The target was a bacterial 4a-hydroxytetrahydrobiopterin dehydratase.

Target sequence: MKLTTEQIDQHLATLANGWKLNGHGHLYKEFTFDNFLDPLAFANKVAPIAEEMQHHPDLTISWGKFSVEIWTHDQNGITEKDFKLANQIEAI

Starting minibinder sequence: SLAEELAELFREKLAGARSPEEVMQAAYAAMVEGQERVQASGEDEVETSLEVELELDDEARGRRRTVRLRFEPVFRSDPKGPSLKITWLDNQ

Co-folded model of the target and the binder:
Amino acid sequence: MKLTTEQIDQHLATLANGWKLNGHGHLYKEFTFDNFLDPLAFANKVAPIAEEMQHHPDLTISWGKFSVEIWTHDQNGITEKDFKLANQIEAI
Amino acid sequence: SLAEELAELFREKLAGARSPEEVMQAAYAAMVEGQERVQASGEDEVETSLEVELELDDEARGRRRTVRLRFEPVFRSDPKGPSLKITWLDNQ
Repeated sequence: MKLTTEQIDQHLATLANGWKLNGHGHLYKEFTFDNFLDPLAFANKVAPIAEEMQHHPDLTISWGKFSVEIWTHDQNGITEKDFKLANQIEAI
Repeated sequence: SLAEELAELFREKLAGARSPEEVMQAAYAAMVEGQERVQASGEDEVETSLEVELELDDEARGRRRTVRLRFEPVFRSDPKGPSLKITWLDNQ
């Protein structure tokens, strides 16, 4: 079920620092590194978690950075599942 | 074109991937080889986009499932410029 703005704000306040909504209204975080291999290795840990949940973020890997974008496509918005995935990524 | 060659390189590396981990490893290999080709070409920036259909093992459900992925690599002469975006197209 699509979350309201107030519900999203509450979840963001609870989630670890750095998570926000991007310009498309999707849950977003950038993770910073000192090379290209570590962001790729981190993405490799995210991919099986997303596969197990059957809920996949858009992943961007670049030198020194891993970016993740999460939303619920069939709701065109943010749901509890999006925050569940974000919390599991933080537990890596 | 070089962009088309790089897209084909990705398809070749991704062929036969059976897990999210193998997808990420193939993407890494394609990025490494693609960067070498772009640097040899003298181009400042080359970007391409490809969609692939892969058959991945779904160990939680004891079967294989078809996934559709989009890869959007960008190669740049700047050593910190290259990036890769990965999208799961059947995502809910």

All structures and outcomes below were computed rather than measured, so treat them as plausible but unverified predictions.

## Mutant 1: T87P

The starting design served as the first reference. T87P replaced a threonine in the binder's fourth strand that rested against target D58. In terms of predicted binding, this was a large step backward, and no reliable complex emerged. The flanking residues I86 and W88 both met the target, I86 through backbone hydrogen bonding. Proline lacks an amide hydrogen and restricts the backbone, so it probably distorted this pairing strand.

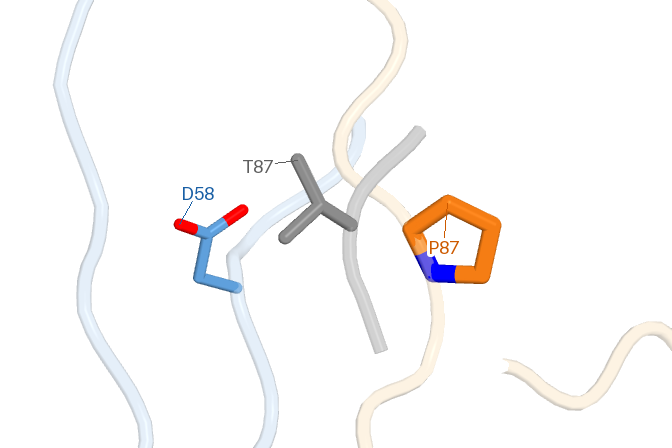
T87P beside target D58, with the old side chain in gray, the new one in orange and the target in blue. The close-ups each come from a single predicted structure, whose polar contacts are dashed; the text follows the consensus of the predictions, so the two can differ.

## Mutant 2: R61K

R61K changed a binder loop arginine that lay against target Q54. Against the reference, predicted binding came out as a tie, and the mutation was not kept. The lysine made no lasting contact with the target, which suggested that the Q54 contact had contributed little.

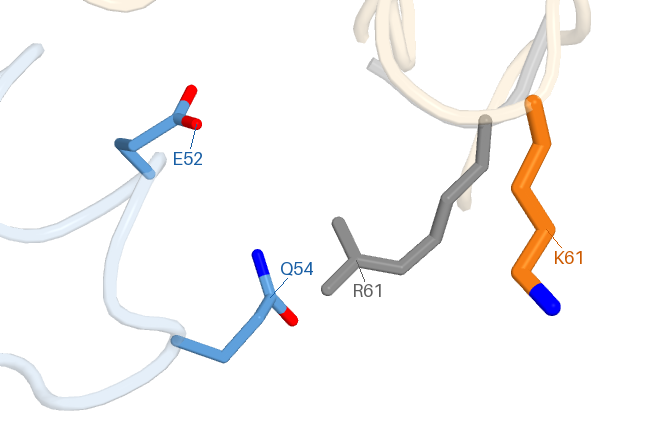
R61K with target E52 and Q54.

## Mutant 3: R65K, K80N, P82K, N91H

Binder R65 had formed a salt bridge with target E51 and hydrogen bonds to Q54 and H56. In the binder's loops, K80 touched target W63, P82 grazed target I61, S62 and W63, and N91 sat against target H56 and H73, hydrogen bonding to the H56 backbone. Predicted engagement of the target waned with these mutations.

K65 kept the salt bridge but lost the hydrogen bonds, and H91 retained only target H73. N80 still touched target W63, while K82 reached target F36 and formed a backbone hydrogen bond with W63. Elsewhere, binder I86 gained target I61, but binder P20 and E21 lost their packing. The missing polar contacts may have mattered, though no single mutation could be blamed.

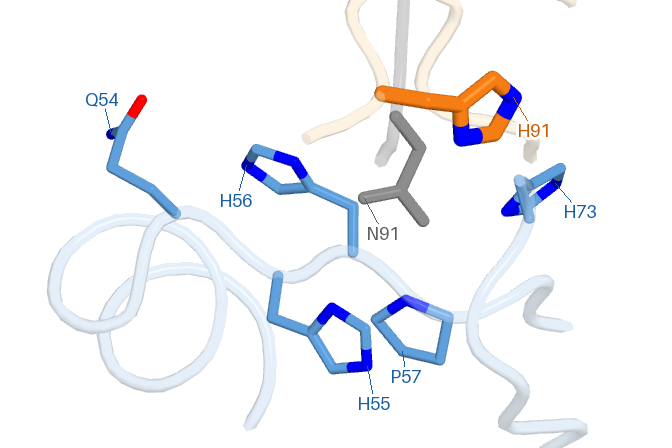
N91H with target Q54, H55, H56, P57 and H73.

## Mutant 4: R65S, L84V, I86N, T87Y

These mutations replaced the binder arginine paired with target E51, along with much of the fourth strand. There, L84 and I86 made backbone hydrogen bonds with target I61 and L59, and T87 touched target D58. For predicted binding, the set was a major setback from the reference, with no dependable bound arrangement. Losing the salt bridge while putting a polar asparagine near hydrophobic target residues was one plausible cause.

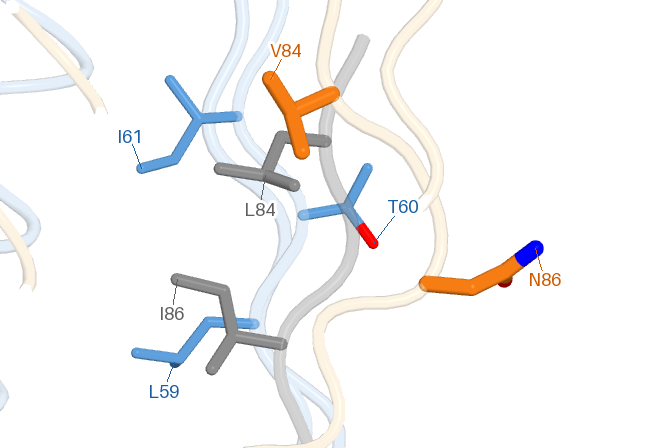
L84V and I86N with target L59, T60 and I61.

## Mutant 5: N91Y

N91Y replaced the binder asparagine that touched target H56 and H73 and hydrogen bonded to the H56 backbone. The predicted advantage went to the reference. Tyrosine found no stable contact, and neighboring Q92 lost its backbone hydrogen bond with target H73. A small polar side chain apparently held the binder's tail in place better than a bulky ring did.

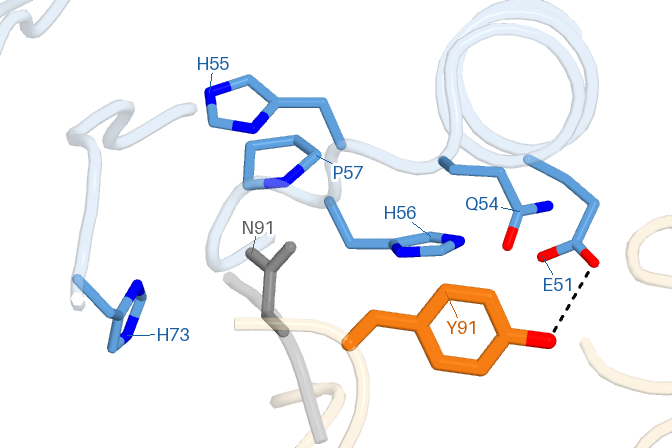
N91Y with target residues including Q54, H56 and H73.

## Mutant 6: I86W

I86W enlarged a binder strand residue whose backbone paired with target L59. Modelled engagement of the target weakened. The backbone hydrogen bond survived, and binder M24 even gained contact with target L40, so the contacts did not explain the loss. Tryptophan may have been too large for the space beside the paired strands.

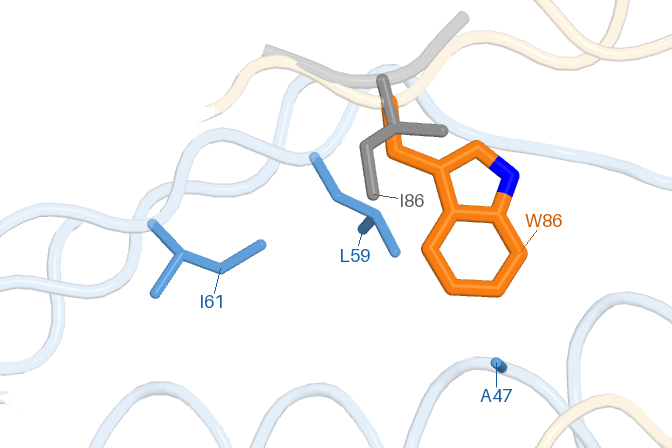
I86W with target A47, L59 and I61.

## Mutant 7: E21K

E21K reversed the charge of a residue in the binder's second helix that leaned on target P48. In terms of predicted binding, it was neither a gain nor a loss, and the reference stayed. K21 only brushed target N44, and binder Y28 lost contact with target F36. Neither the charge nor the lost contacts seemed important.

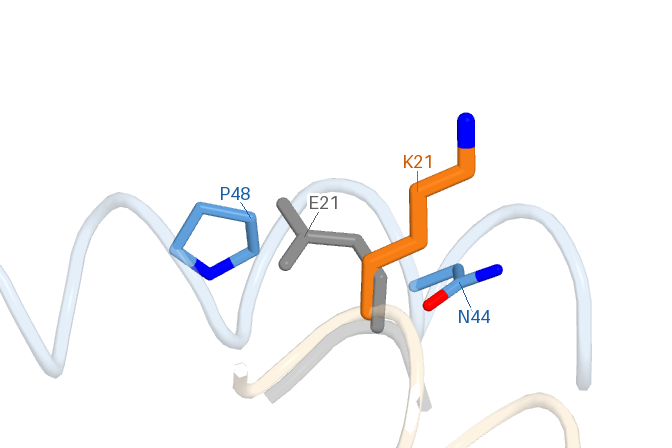
E21K with target N44 and P48.

## Mutant 8: Y28E, R65I, L84F, N91L

Binder Y28 had covered target F36, L37 and L40, R65 had paired with target E51, L84 had bonded to the backbone of target I61, and N91 had met target H56 and H73. The binding prediction favored the reference by a wide margin. The mutant could not be placed reliably on the target. Isoleucine and leucine could not have reproduced the polar side-chain contacts at 65 and 91, which may have contributed, but the mutations' effects were entangled.

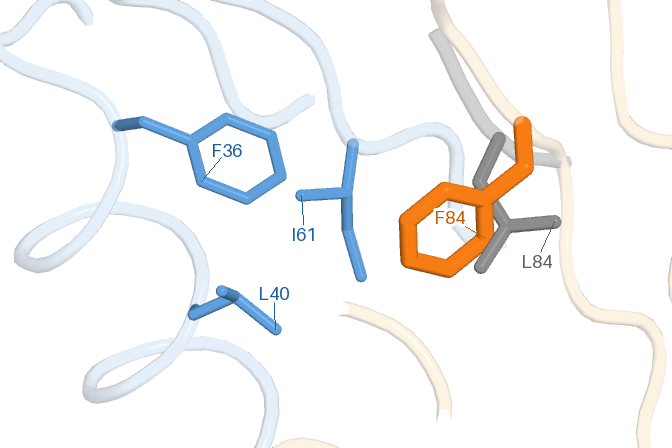
L84F with target F36, L40 and I61.

## Mutant 9: P20H

P20H replaced a proline early in the binder's second helix, where it touched target A47 and E51. Predicted engagement intensified, and this mutant became the reference. Histidine touched the same residues, while binder E21 let go of target P48. The contacts offered no clear explanation, although a larger, polar ring may have better suited a surface that included a glutamate.

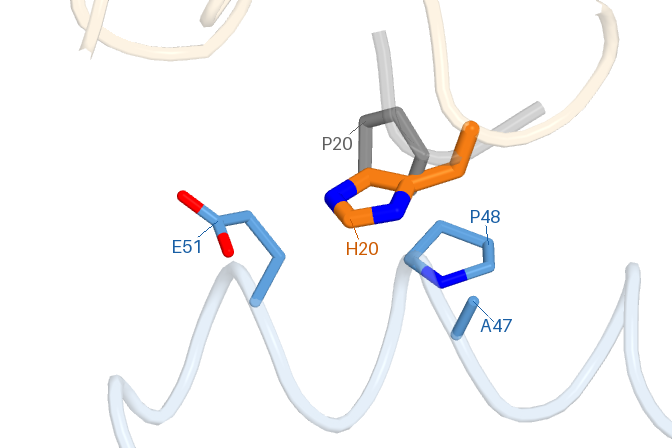
P20H with target A47, P48 and E51.

## Mutant 10: M24F, E72T, S83T, T87V

In the new reference, binder M24 lay on target L40, A43 and N44. On the binder's strands, E72 had no regular target partner, S83 touched target S62, and T87 only grazed target D58. In predicted binding, the set was an improvement, and all four mutations were carried forward.

F24 kept methionine's contacts and extended to target A47. Binder T83 stayed on target S62, V87 settled against target D58, and binder T72 remained uninvolved. The aromatic ring may have covered the target helix more fully, and beta-branched threonine and valine generally suit strands, but the credit belonged to the group.

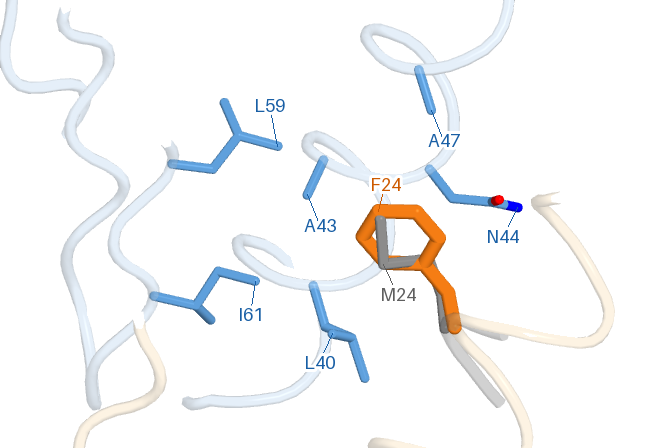
M24F with target L40, A43, N44, A47, L59 and I61.

## Mutant 11: R61Y

R61Y replaced the binder loop arginine, which by now hydrogen bonded to the backbone of target E52. Mutant and reference were tied in predicted binding, so arginine stayed. Tyrosine only skimmed E52. As with the earlier lysine, giving up this loop's contact seemed to cost little.

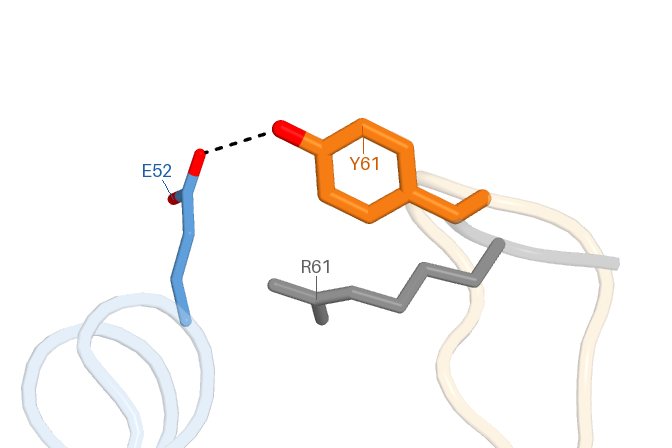
R61Y near target E52, with the old binder laid onto the new pose.

## Mutant 12: P82K

P82K changed a binder loop proline that made only glancing contact with target F36, I61, S62 and W63. Computed engagement strengthened, making this the new reference. K82 rested on target F36, and binder I86 gained packing against target I61. Lysine's methylene chain can lie along an aromatic ring, and removing proline may also have let the adjoining strand settle. The same mutation had been part of mutant 3, a reminder that a losing combination can contain a useful change.

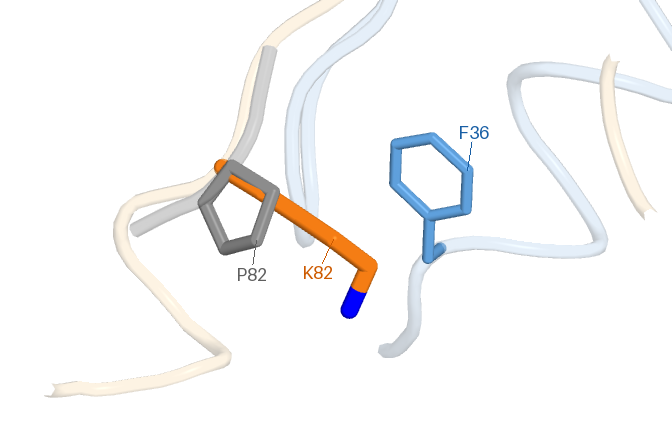
P82K with target F36.

## Mutant 13: F24M, M31A, R65N, Q92R

Binder F24 had covered target L40, A43, N44 and A47, M31 had touched target F36, R65 had formed the salt bridge with target E51, and Q92 had bonded through its backbone to target H73. For predicted binding, this was a step backward from the reference.

M24 no longer reached target A47, A31 scarcely met target F36, and N65 replaced the salt bridge with a hydrogen bond. R92 kept the backbone bond, while binder I86 lost target I61. Thinner hydrophobic coverage and the missing charge pair could both have contributed.

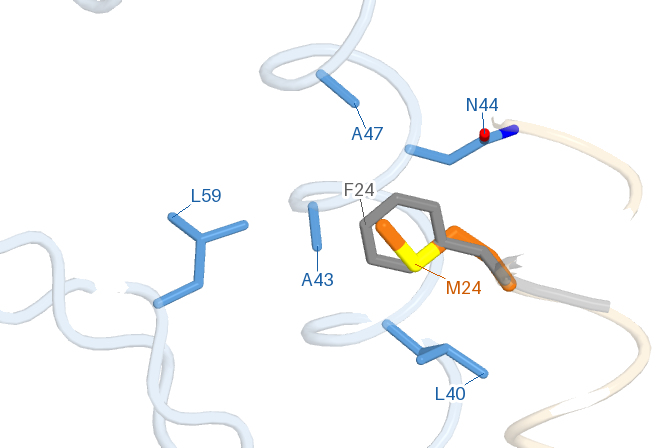
F24M with target L40, A43, N44, A47 and L59.

## Mutant 14: L84M

L84M altered the binder strand residue whose backbone paired with target I61. The binding prediction gave neither version an advantage, and leucine was retained. The pairing persisted. Binder E21 gained target N44, F24 gained target I61, and K82 formed a backbone hydrogen bond with target W63, while I86 lost its packing on I61. A similarly sized hydrophobic residue apparently rearranged the contacts without net benefit.

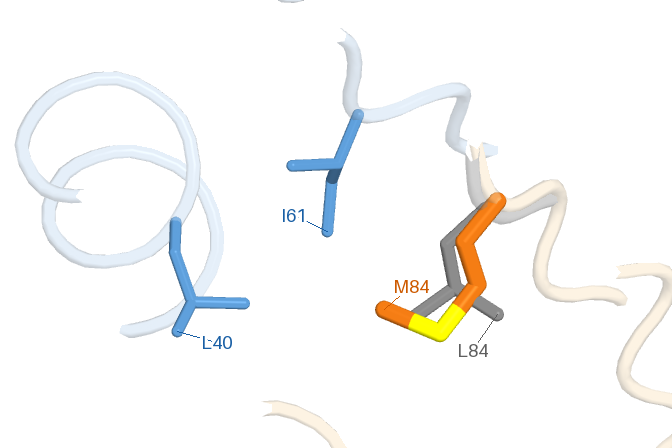
L84M with target L40 and I61.

## Mutant 15: K82R

K82R exchanged the binder lysine lying on target F36 for another positive residue. Predicted engagement waned. Arginine still touched F36, so the contacts left the difference unexplained. Positive charge alone seemed insufficient, and the broad guanidinium group may have fitted less well than lysine's slimmer tip.

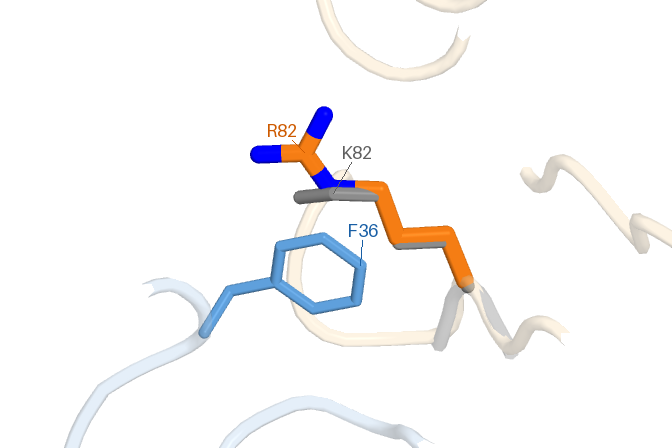
K82R with target F36.

## Mutant 16: Y28F

Y28F removed the hydroxyl from the binder tyrosine covering target F36, L37 and L40. It brought neither a gain nor a loss in predicted binding and was not kept. Phenylalanine covered the same patch, binder W88 gained a hydrogen bond to target H56, and binder I86 lost target I61. The hydroxyl appeared dispensable.

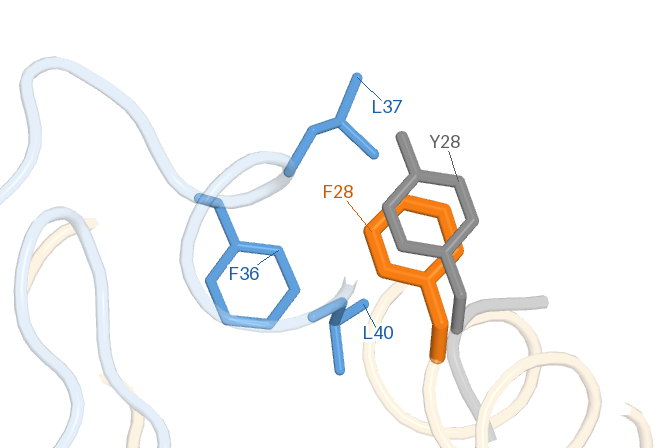
Y28F with target F36, L37 and L40.

## Mutant 17: F24Q, Y28K, R61Q, R65Y

Binder F24 and Y28 had lain along the target helix between F36 and A47, while R61 bonded to the backbone of target E52 and R65 paired with target E51. In predicted binding, the reference came out ahead.

Q24 touched target L40 and A41 and hydrogen bonded to N44, but lost A43 and A47. K28 kept only target L37, Q61 had no lasting partner, and Y65 touched target E51 without a salt bridge. Binder H20 gained target P48, and binder D58 no longer sat near the like-charged target E51. These gains presumably failed to offset the lost packing and charge pairing.

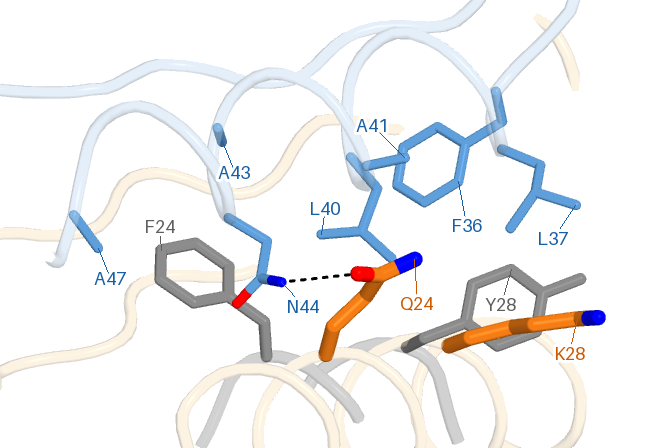
F24Q and Y28K with target residues including F36, L37, L40, N44 and A47.

## Mutant 18: Y28E

Y28E put an acidic side chain where the binder's tyrosine covered target F36, L37 and L40. Predicted engagement persisted essentially unchanged, and the reference stayed. Glutamate lost F36 but still touched L37 and L40, perhaps through its methylene groups. Position 28 therefore seemed not to need a ring, at least in this background, where binder M31 and K82 also met target F36.

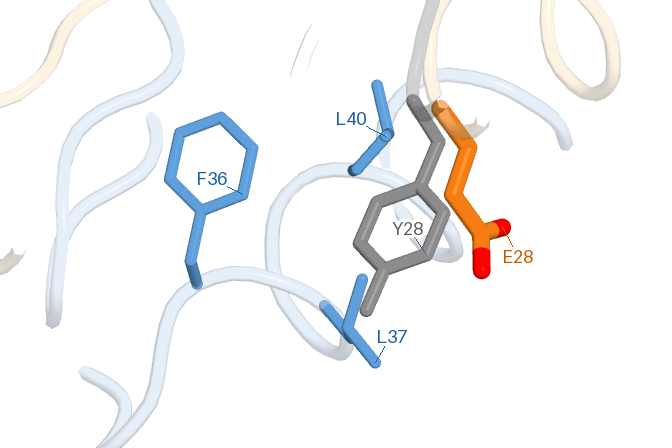
Y28E with target F36, L37 and L40.

## The final design and the target's preferences

The best design overall was mutant 12, carrying P20H, M24F, E72T, P82K, S83T and T87V. Its predicted binding was far better than that of the starting design, and its interface was modelled with confidence.

Final sequence: SLAEELAELFREKLAGARSHEEVFQAAYAAMVEGQERVQASGEDEVETSLEVELELDDEARGRRRTVRLRFTPVFRSDPKGKTLKIVWLDNQ

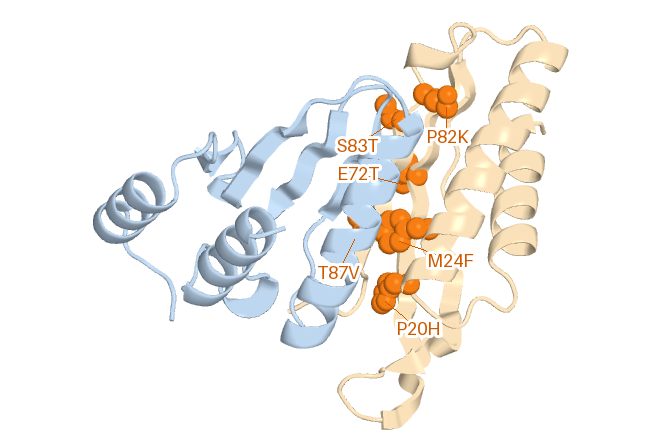
The whole final complex, with the target in pale blue, the binder in pale orange and the side chains that differ from the start as orange spheres.

The predictions favored a binder strand paired with target L59 and I61 through the backbones of positions 86 and 84. Isoleucine suited 86, and leucine or methionine suited 84. Around them, binder T83 met target S62, V87 and the salt-bridging K85 met target D58, and W88 lay on target H56 and L59, although K85 and W88 were never varied.

Along the target helix, the predictions preferred binder histidine at 20, lysine at 82 against target F36, and phenylalanine at 24, the last tested only alongside other mutations. They also favored a small polar asparagine at 91 for the backbone of target H56, and probably arginine at 65 for target E51, though that position too changed only in combinations.

Binder positions 21, 28 and 61 tolerated the single substitutions tried. The changes to avoid, on these predictions, were proline in the pairing strand, tryptophan at 86, tyrosine at 91 and arginine in place of lysine at 82.